# Mutating a minibinder against the YcgL domain-containing protein GB2207_02177

Target, from unclassified Porticoccaceae: MKIAGKVLCDIYKTVKKEEMYLYVAREDGTKRVPEALLNQFGTPVLVTTMLLAETKKLARADVVKVMDDIGRQGFYLQMPPPPIPLKEQL

Starting minibinder: SVVNVSLPGYSVEARIRQLNGPPRPIDVKVEVYKVEDKGKPIFLVDIEFDDGSSTVVPPPANGTKRVIFKALAGIEYDIEARVKEN

A model of the two together, with the target as the first chain:
Amino acid sequence: MKIAGKVLCDIYKTVKKEEMYLYVAREDGTKRVPEALLNQFGTPVLVTTMLLAETKKLARADVVKVMDDIGRQGFYLQMPPPPIPLKEQL
Amino acid sequence: SVVNVSLPGYSVEARIRQLNGPPRPIDVKVEVYKVEDKGKPIFLVDIEFDDGSSTVVPPPANGTKRVIFKALAGIEYDIEARVKEN
Repeated sequence: MKIAGKVLCDIYKTVKKEEMYLYVAREDGTKRVPEALLNQFGTPVLVTTMLLAETKKLARADVVKVMDDIGRQGFYLQMPPPPIPLKEQL
Repeated sequence: SVVNVSLPGYSVEARIRQLNGPPRPIDVKVEVYKVEDKGKPIFLVDIEFDDGSSTVVPPPANGTKRVIFKALAGIEYDIEARVKEN
């Protein structure tokens, strides 16, 4: 299944970690995701499906990099943002 | 909000309802793609909200698909997409 210049993408989360997301092409699912990463990620829960294109907006990611990573390796992993260092709060 | 999209031989309807937050007008851009997969038509209903977020709902031919979508502003939407062969 192919749409020129676009990637049909499923976005998963894990119930155990907030703000960590796994992006895959729907046609492949998680088949191209390393087993060790899937084990660490946990049970994937579908958050949404998105048709990625260069004109789309992602909250904390560059859509072009996401599309490129999915094409090259079959997934893109979005890590949660780093916490604010505690000593900066004093 | 109801958005209708016509394709050769098909009618596509997207119904979008706000689930939380203060009621507001629903302003969306809807594009429908029909692609072939193993000789069968696949429909992709791409819905872009005014905050720039988007989601795809893939209804079956002559069928309905319903999803709950959380947009960037934290507003949740109940989206029902229906495809009918003319």

All structures and outcomes here came from computed predictions of the interface, not from measurements of affinity.

## E36D

Binder Glu36, on strand 3, had no steady contact with the target. Shortening it to aspartate had a negative predicted effect. The candidate could not be placed reliably, which the contacts did not explain.

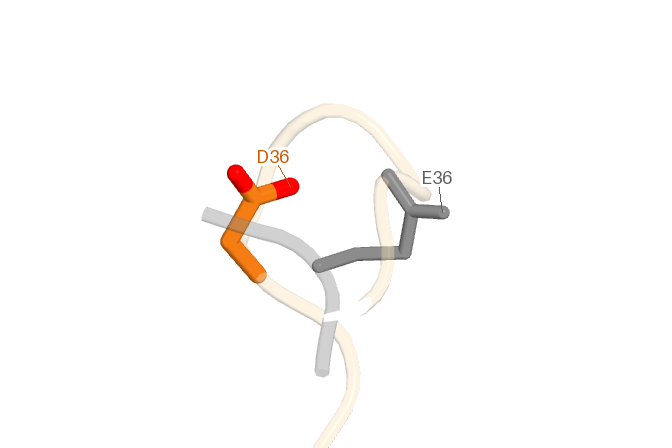
E36D, with the old side chain gray and the new one orange; target residues, blue in these close-ups, are too distant to appear. Each close-up shows one of several predicted models, with close polar atoms joined by dashes; only those that persist from model to model count as bonds in the text.

## I42V

Binder Ile42, on strand 4, rested against target Met1. With valine there, computed binding stayed level, and the parent sequence was kept. Val42 still met Met1, and binder Ser54 gained packing against target Lys56. The missing methylene seemed dispensable.

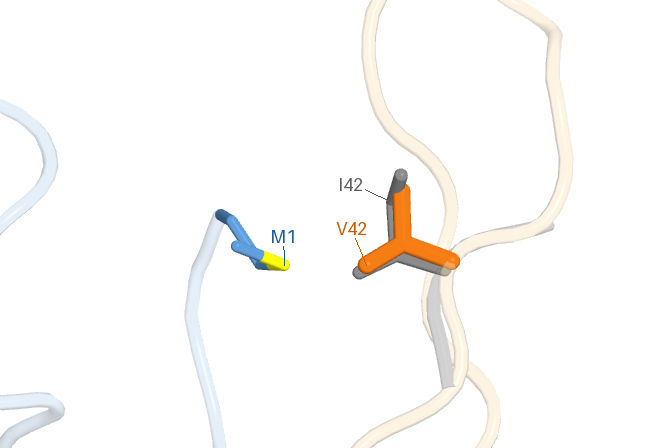
I42V beside target Met1.

## I42H

Histidine was next to replace the isoleucine against target Met1. The modelled interface deteriorated, leaving no dependable binding geometry. Since valine was tolerated, this spot probably suited an aliphatic side chain better than a polar ring.

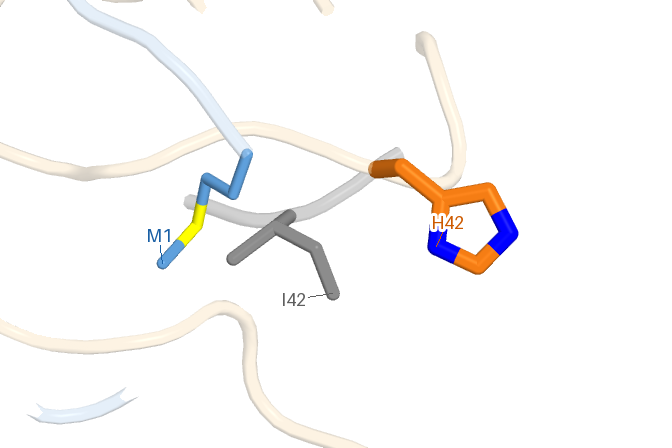
I42H overlaid on the parent's pose, with target Met1.

## E36Y

This mutation put tyrosine in place of binder Glu36, which lacked a stable target contact. Computed binding went up, and the candidate became the parent sequence. Tyr36 only grazed target Met1. Tyrosine generally suits a β-strand better than glutamate, and aspartate worse, so strand stability might account for both results here.

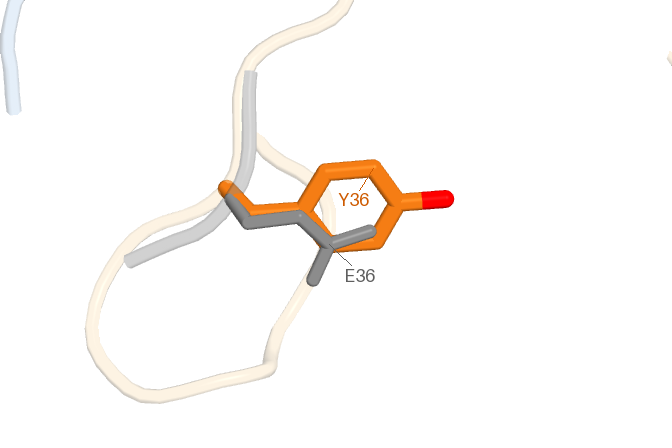
E36Y, with no target residue near enough to draw.

## K40R

Binder Lys40, on strand 4, made no lasting target contact. Arginine left the modelled interface essentially unchanged and was not retained. It kept the charge and likewise found no partner.

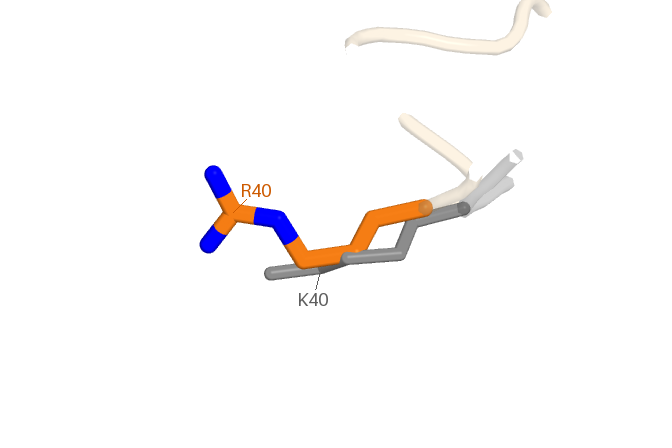
K40R, with no target residue in range.

## D37K and T55V

Binder Asp37 brushed target Met1, while binder Thr55, on strand 5, hydrogen-bonded to target Thr48 and the Thr49 backbone. Changing them to lysine and valine had a strongly negative predicted effect. No convincing complex emerged. Valine lacks threonine's hydroxyl, a plausible cause, but the charge reversal at 37 could also have mattered.

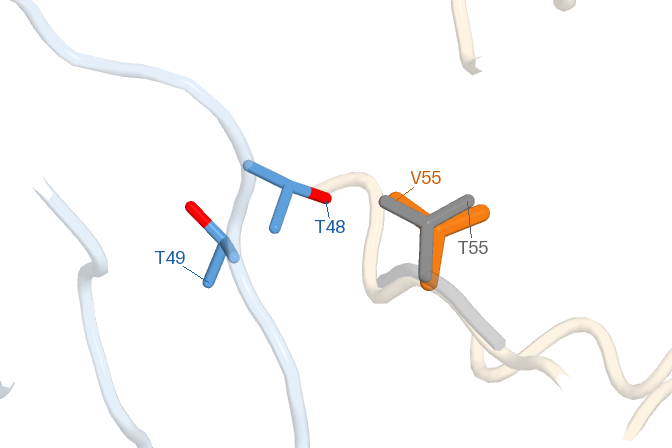
T55V with target Thr48 and Thr49.

## Y33R and D37T

Arginine replaced binder Tyr33, which lay against target Ile3, Lys6 and Leu51, and threonine replaced Asp37 at the fringe of target Met1. Computed binding fell sharply, and the binder's placement became uncertain. Trading an aromatic ring for a positive charge near Lys6 looked costly, although neither mutation was tested alone.

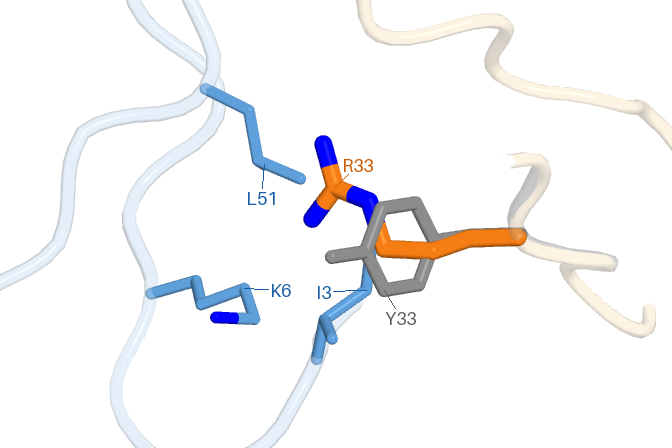
Y33R overlaid on the parent's pose, with target Ile3, Lys6 and Leu51.

## L44A and V56M

Binder Leu44 contacted target Leu8. Binder Val56 shared a backbone hydrogen bond with target Thr49 and nestled against Thr49, Met50 and Leu51. With alanine and methionine in their places, the modelled interface deteriorated badly and had no well-defined arrangement. Alanine may have left a gap, or flexible methionine may have supported the strand pairing less well than β-branched valine.

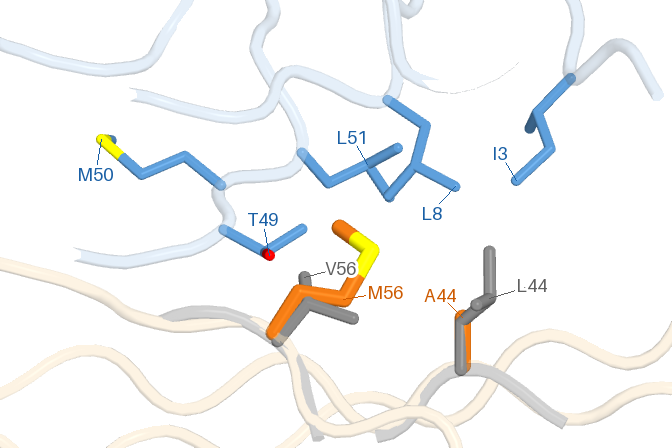
V56M and L44A overlaid on the parent's pose, with target Ile3, Leu8, Thr49, Met50 and Leu51.

## L44K and F69P

Lysine took over from binder Leu44, against target Leu8, and proline from binder Phe69, which skimmed target Thr48. The predicted effect was heavily negative, with no trustworthy docking. Either a charge at a hydrophobic contact or a proline disrupting strand 6 could have been responsible.

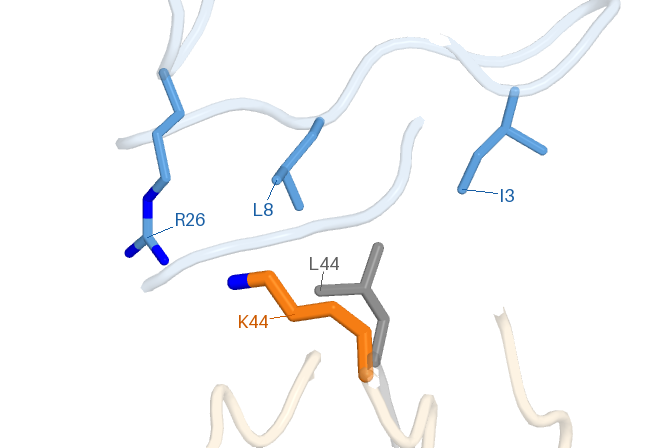
L44K overlaid on the parent's pose, with target Ile3, Leu8 and Arg26.

## L72Y

Binder Leu72 sat in a loop without a steady target partner. On its mutation to tyrosine, computed binding went down. The binder's position became unclear, and no lost contact accounted for it.

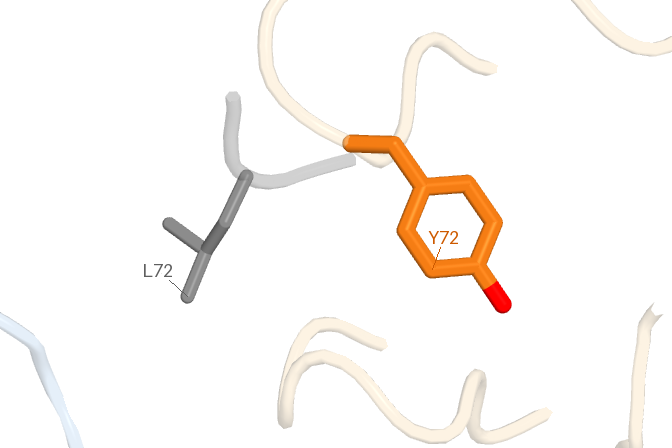
L72Y, with no target residue close enough to show.

## D46N and T55S

Binder Asp46 formed a salt bridge with target Lys56, and binder Thr55 hydrogen-bonded to target Thr48 and Thr49. Substituting asparagine and serine made the modelled interface deteriorate severely. No reliable complex remained. Asparagine gives up the charge and serine the β-branching that favors strands; either loss might have contributed.

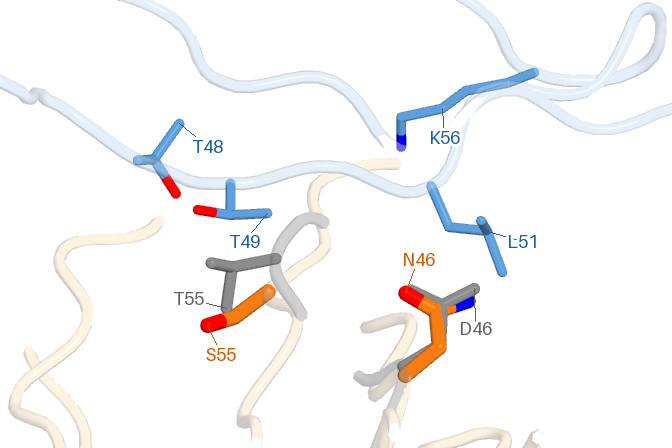
T55S and D46N with target Thr48, Thr49, Leu51 and Lys56.

## G52A and S54Q

Binder Gly52, which just reached target Lys57, became alanine, and binder Ser54, hydrogen-bonded to target Lys56, became glutamine. The predicted effect was negative, and the docking was left in doubt. Both mutations added bulk to strand 5, perhaps more than this stretch could accommodate.

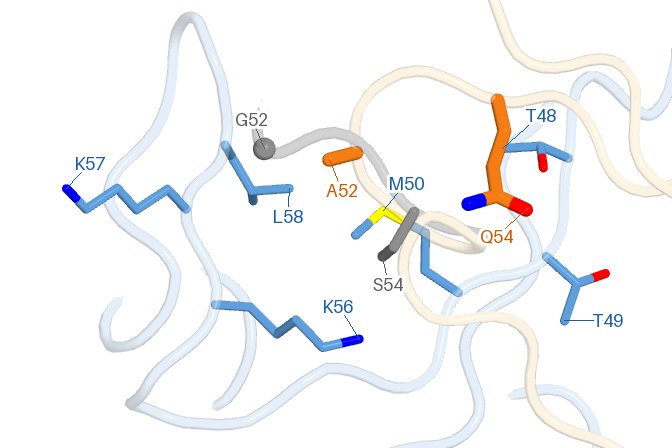
S54Q and G52A overlaid on the parent's pose, with target Thr48, Thr49, Met50, Lys56, Lys57 and Leu58.

## A73T

Binder Ala73, in a loop, did not engage the target consistently. Threonine had a neutral predicted effect, so the parent sequence stood. Thr73 made no steady contact either.

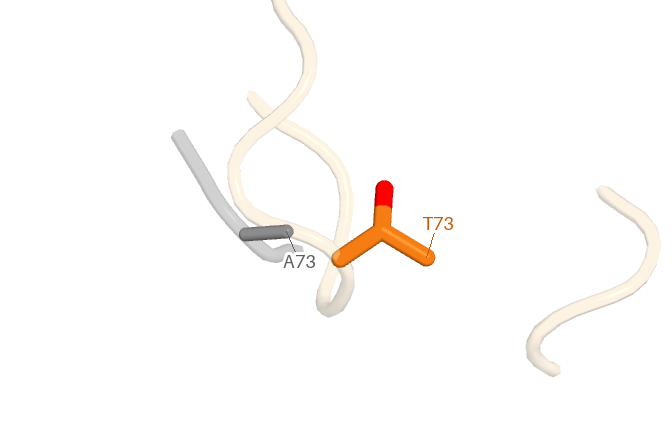
A73T, with no target residue nearby to draw.

## L44F

Here binder Leu44, the partner of target Leu8, was changed on its own, to phenylalanine. Computed binding dropped steeply, and no credible binding mode was found. Hydrophobicity alone was apparently insufficient. A need for leucine's size and shape would also fit the candidates carrying alanine and lysine here.

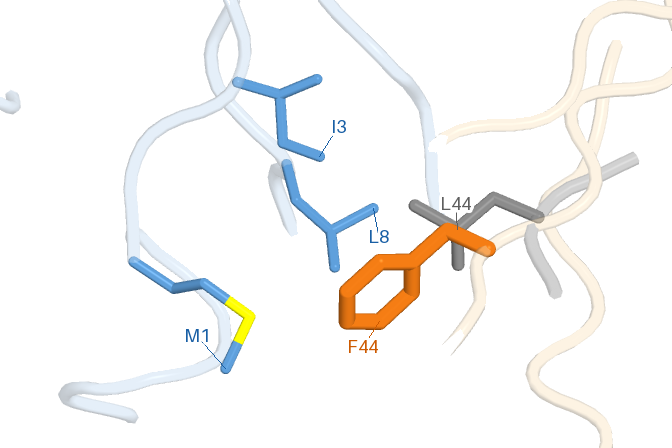
L44F with target Met1, Ile3 and Leu8.

## E48N

Binder Glu48, on strand 4, lightly touched target Lys56. With asparagine, computed binding held about steady, and the mutation was not carried forward. Asn48 kept that marginal contact, while packing against target Leu51 was gained by binder Asp46 and lost by binder Val56. The charge at 48 thus appeared unnecessary.

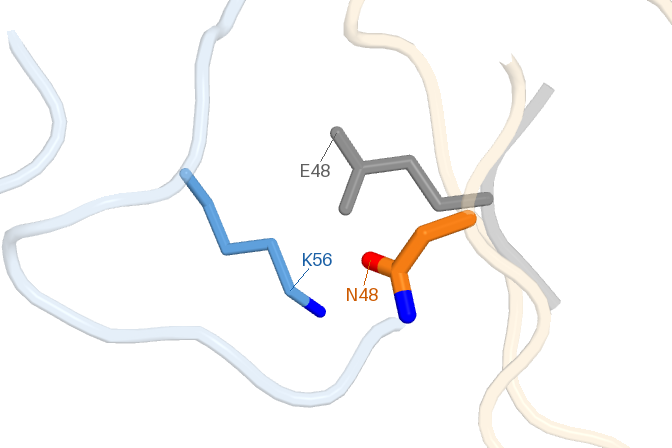
E48N beside target Lys56.

## E48I and T55S

Isoleucine replaced binder Glu48, at the edge of target Lys56, and serine replaced binder Thr55, the hydrogen-bond partner of target Thr48 and Thr49. The modelled interface deteriorated, and the binder had no secure placement. Both candidates with T55S had now lost ground, casting suspicion on serine without isolating it.

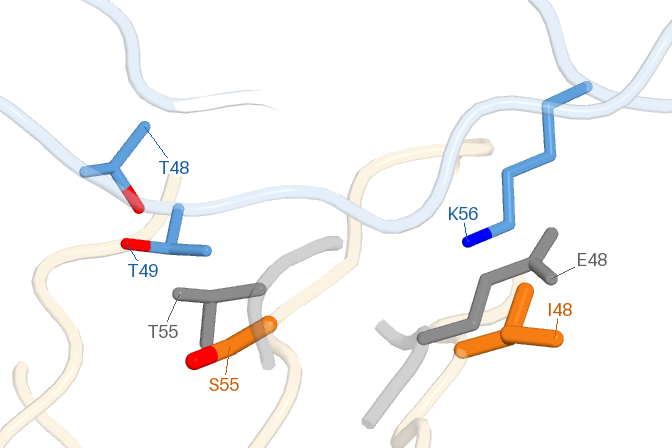
T55S and E48I with target Thr48, Thr49 and Lys56.

## Y33E and F69L

Binder Tyr33, lying across target Ile3, Lys6 and Leu51, became glutamate, and binder Phe69, in faint contact with target Thr48, became leucine. Computed binding went far down, with no firmly predicted complex. As with arginine, losing the ring at 33 was a likely cause, though again a second mutation clouded the reading.

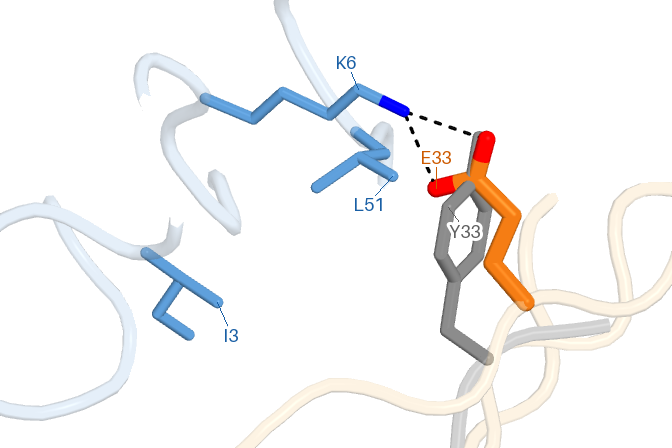
Y33E with target Ile3, Lys6 and Leu51.

## L72Y and A73D

Neither binder Leu72 nor Ala73 had a persistent target contact when they were changed together to tyrosine and aspartate. The modelled interface improved greatly, and this candidate became the parent sequence. Tyr72 hydrogen-bonded to the backbone of target Lys57 and leaned on target Leu90, while Asp73 grazed target Lys87.

Because L72Y alone had been unfavorable, the gain depended on Asp73, which may have shaped the loop or drawn it toward the lysine, positioning the tyrosine. A73D was never tested alone.

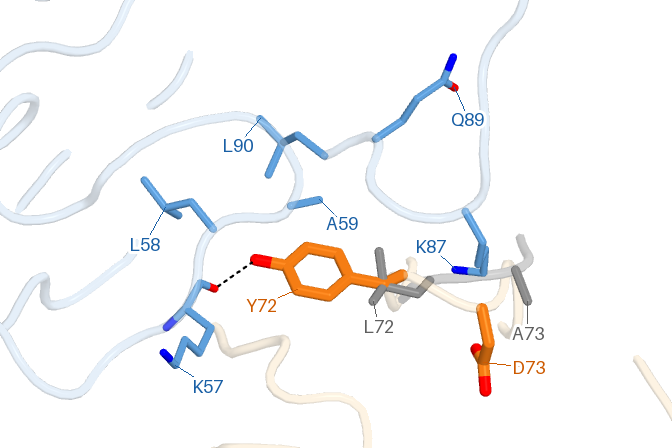
L72Y and A73D with target Lys57, Leu58, Ala59, Lys87, Gln89 and Leu90.

## P58I

Binder Pro58, in the loop after strand 5, made glancing contact with target Arg26. Isoleucine had a positive predicted effect and was kept. Ile58 lightly touched both Arg26 and target Leu8. Extra hydrophobic reach or a freer backbone may have helped, though such faint contacts could not settle the reason.

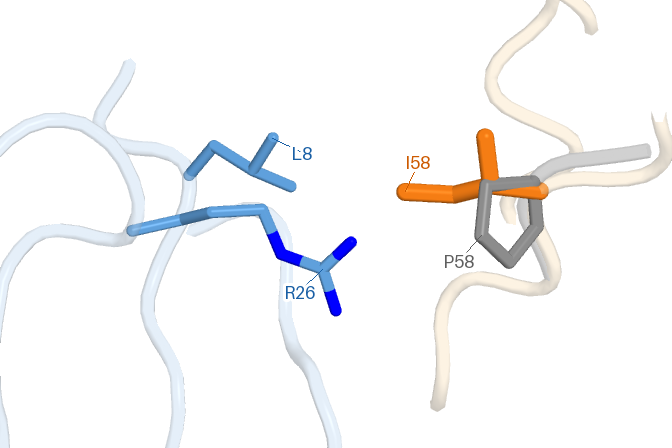
P58I with target Leu8 and Arg26.

## What the predictions favor

The best design combined E36Y, L72Y, A73D and P58I. Its computed binding was far above the starting design's, and its interface was predicted with confidence.

Final sequence: SVVNVSLPGYSVEARIRQLNGPPRPIDVKVEVYKVYDKGKPIFLVDIEFDDGSSTVVIPPANGTKRVIFKAYDGIEYDIEARVKEN

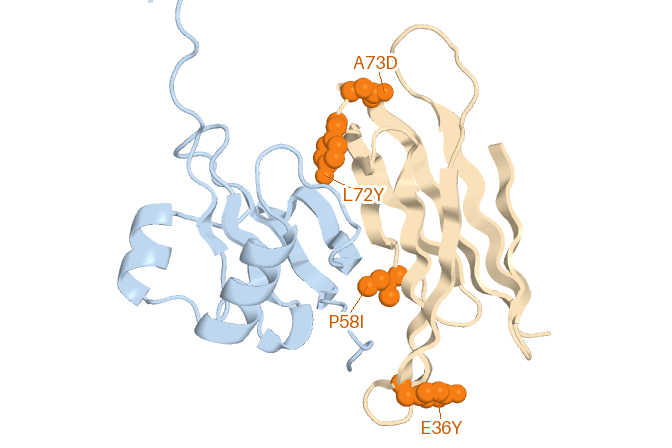
The final complex, with the target pale blue, the binder pale orange and the mutated side chains as orange spheres.

The predictions favor a binder strand paired with the target's strand at Thr49. Binder Val56 supplied the backbone hydrogen bond and packing against target Thr49, Met50 and Leu51, while binder Thr55 hydrogen-bonded to target Thr48 and Thr49. Nearby, target Lys56 took a salt bridge from binder Asp46 and a hydrogen bond from binder Ser54.

On the hydrophobic side, the models favor binder Tyr33 against target Ile3, Lys6 and Leu51, binder Val35 against target Met1 and Ile3, leucine at 44 against target Leu8, and isoleucine or valine at 42 against target Met1.

The gains came from the periphery: binder Tyr36, Ile58, and Tyr72 together with Asp73. In the final model, Tyr72 hydrogen-bonded to the backbone of target Lys57 and lay against Lys57, Leu58 and Ala59.

The clearest things to avoid in the binder, on these predictions, are phenylalanine at 44, histidine at 42, aspartate at 36, and tyrosine at 72 with alanine still at 73. Charges at 33 or 44, proline at 69, and changes to Asp46, Gly52, Ser54, Thr55 or Val56 also look unfavorable, though these were tested only in pairs.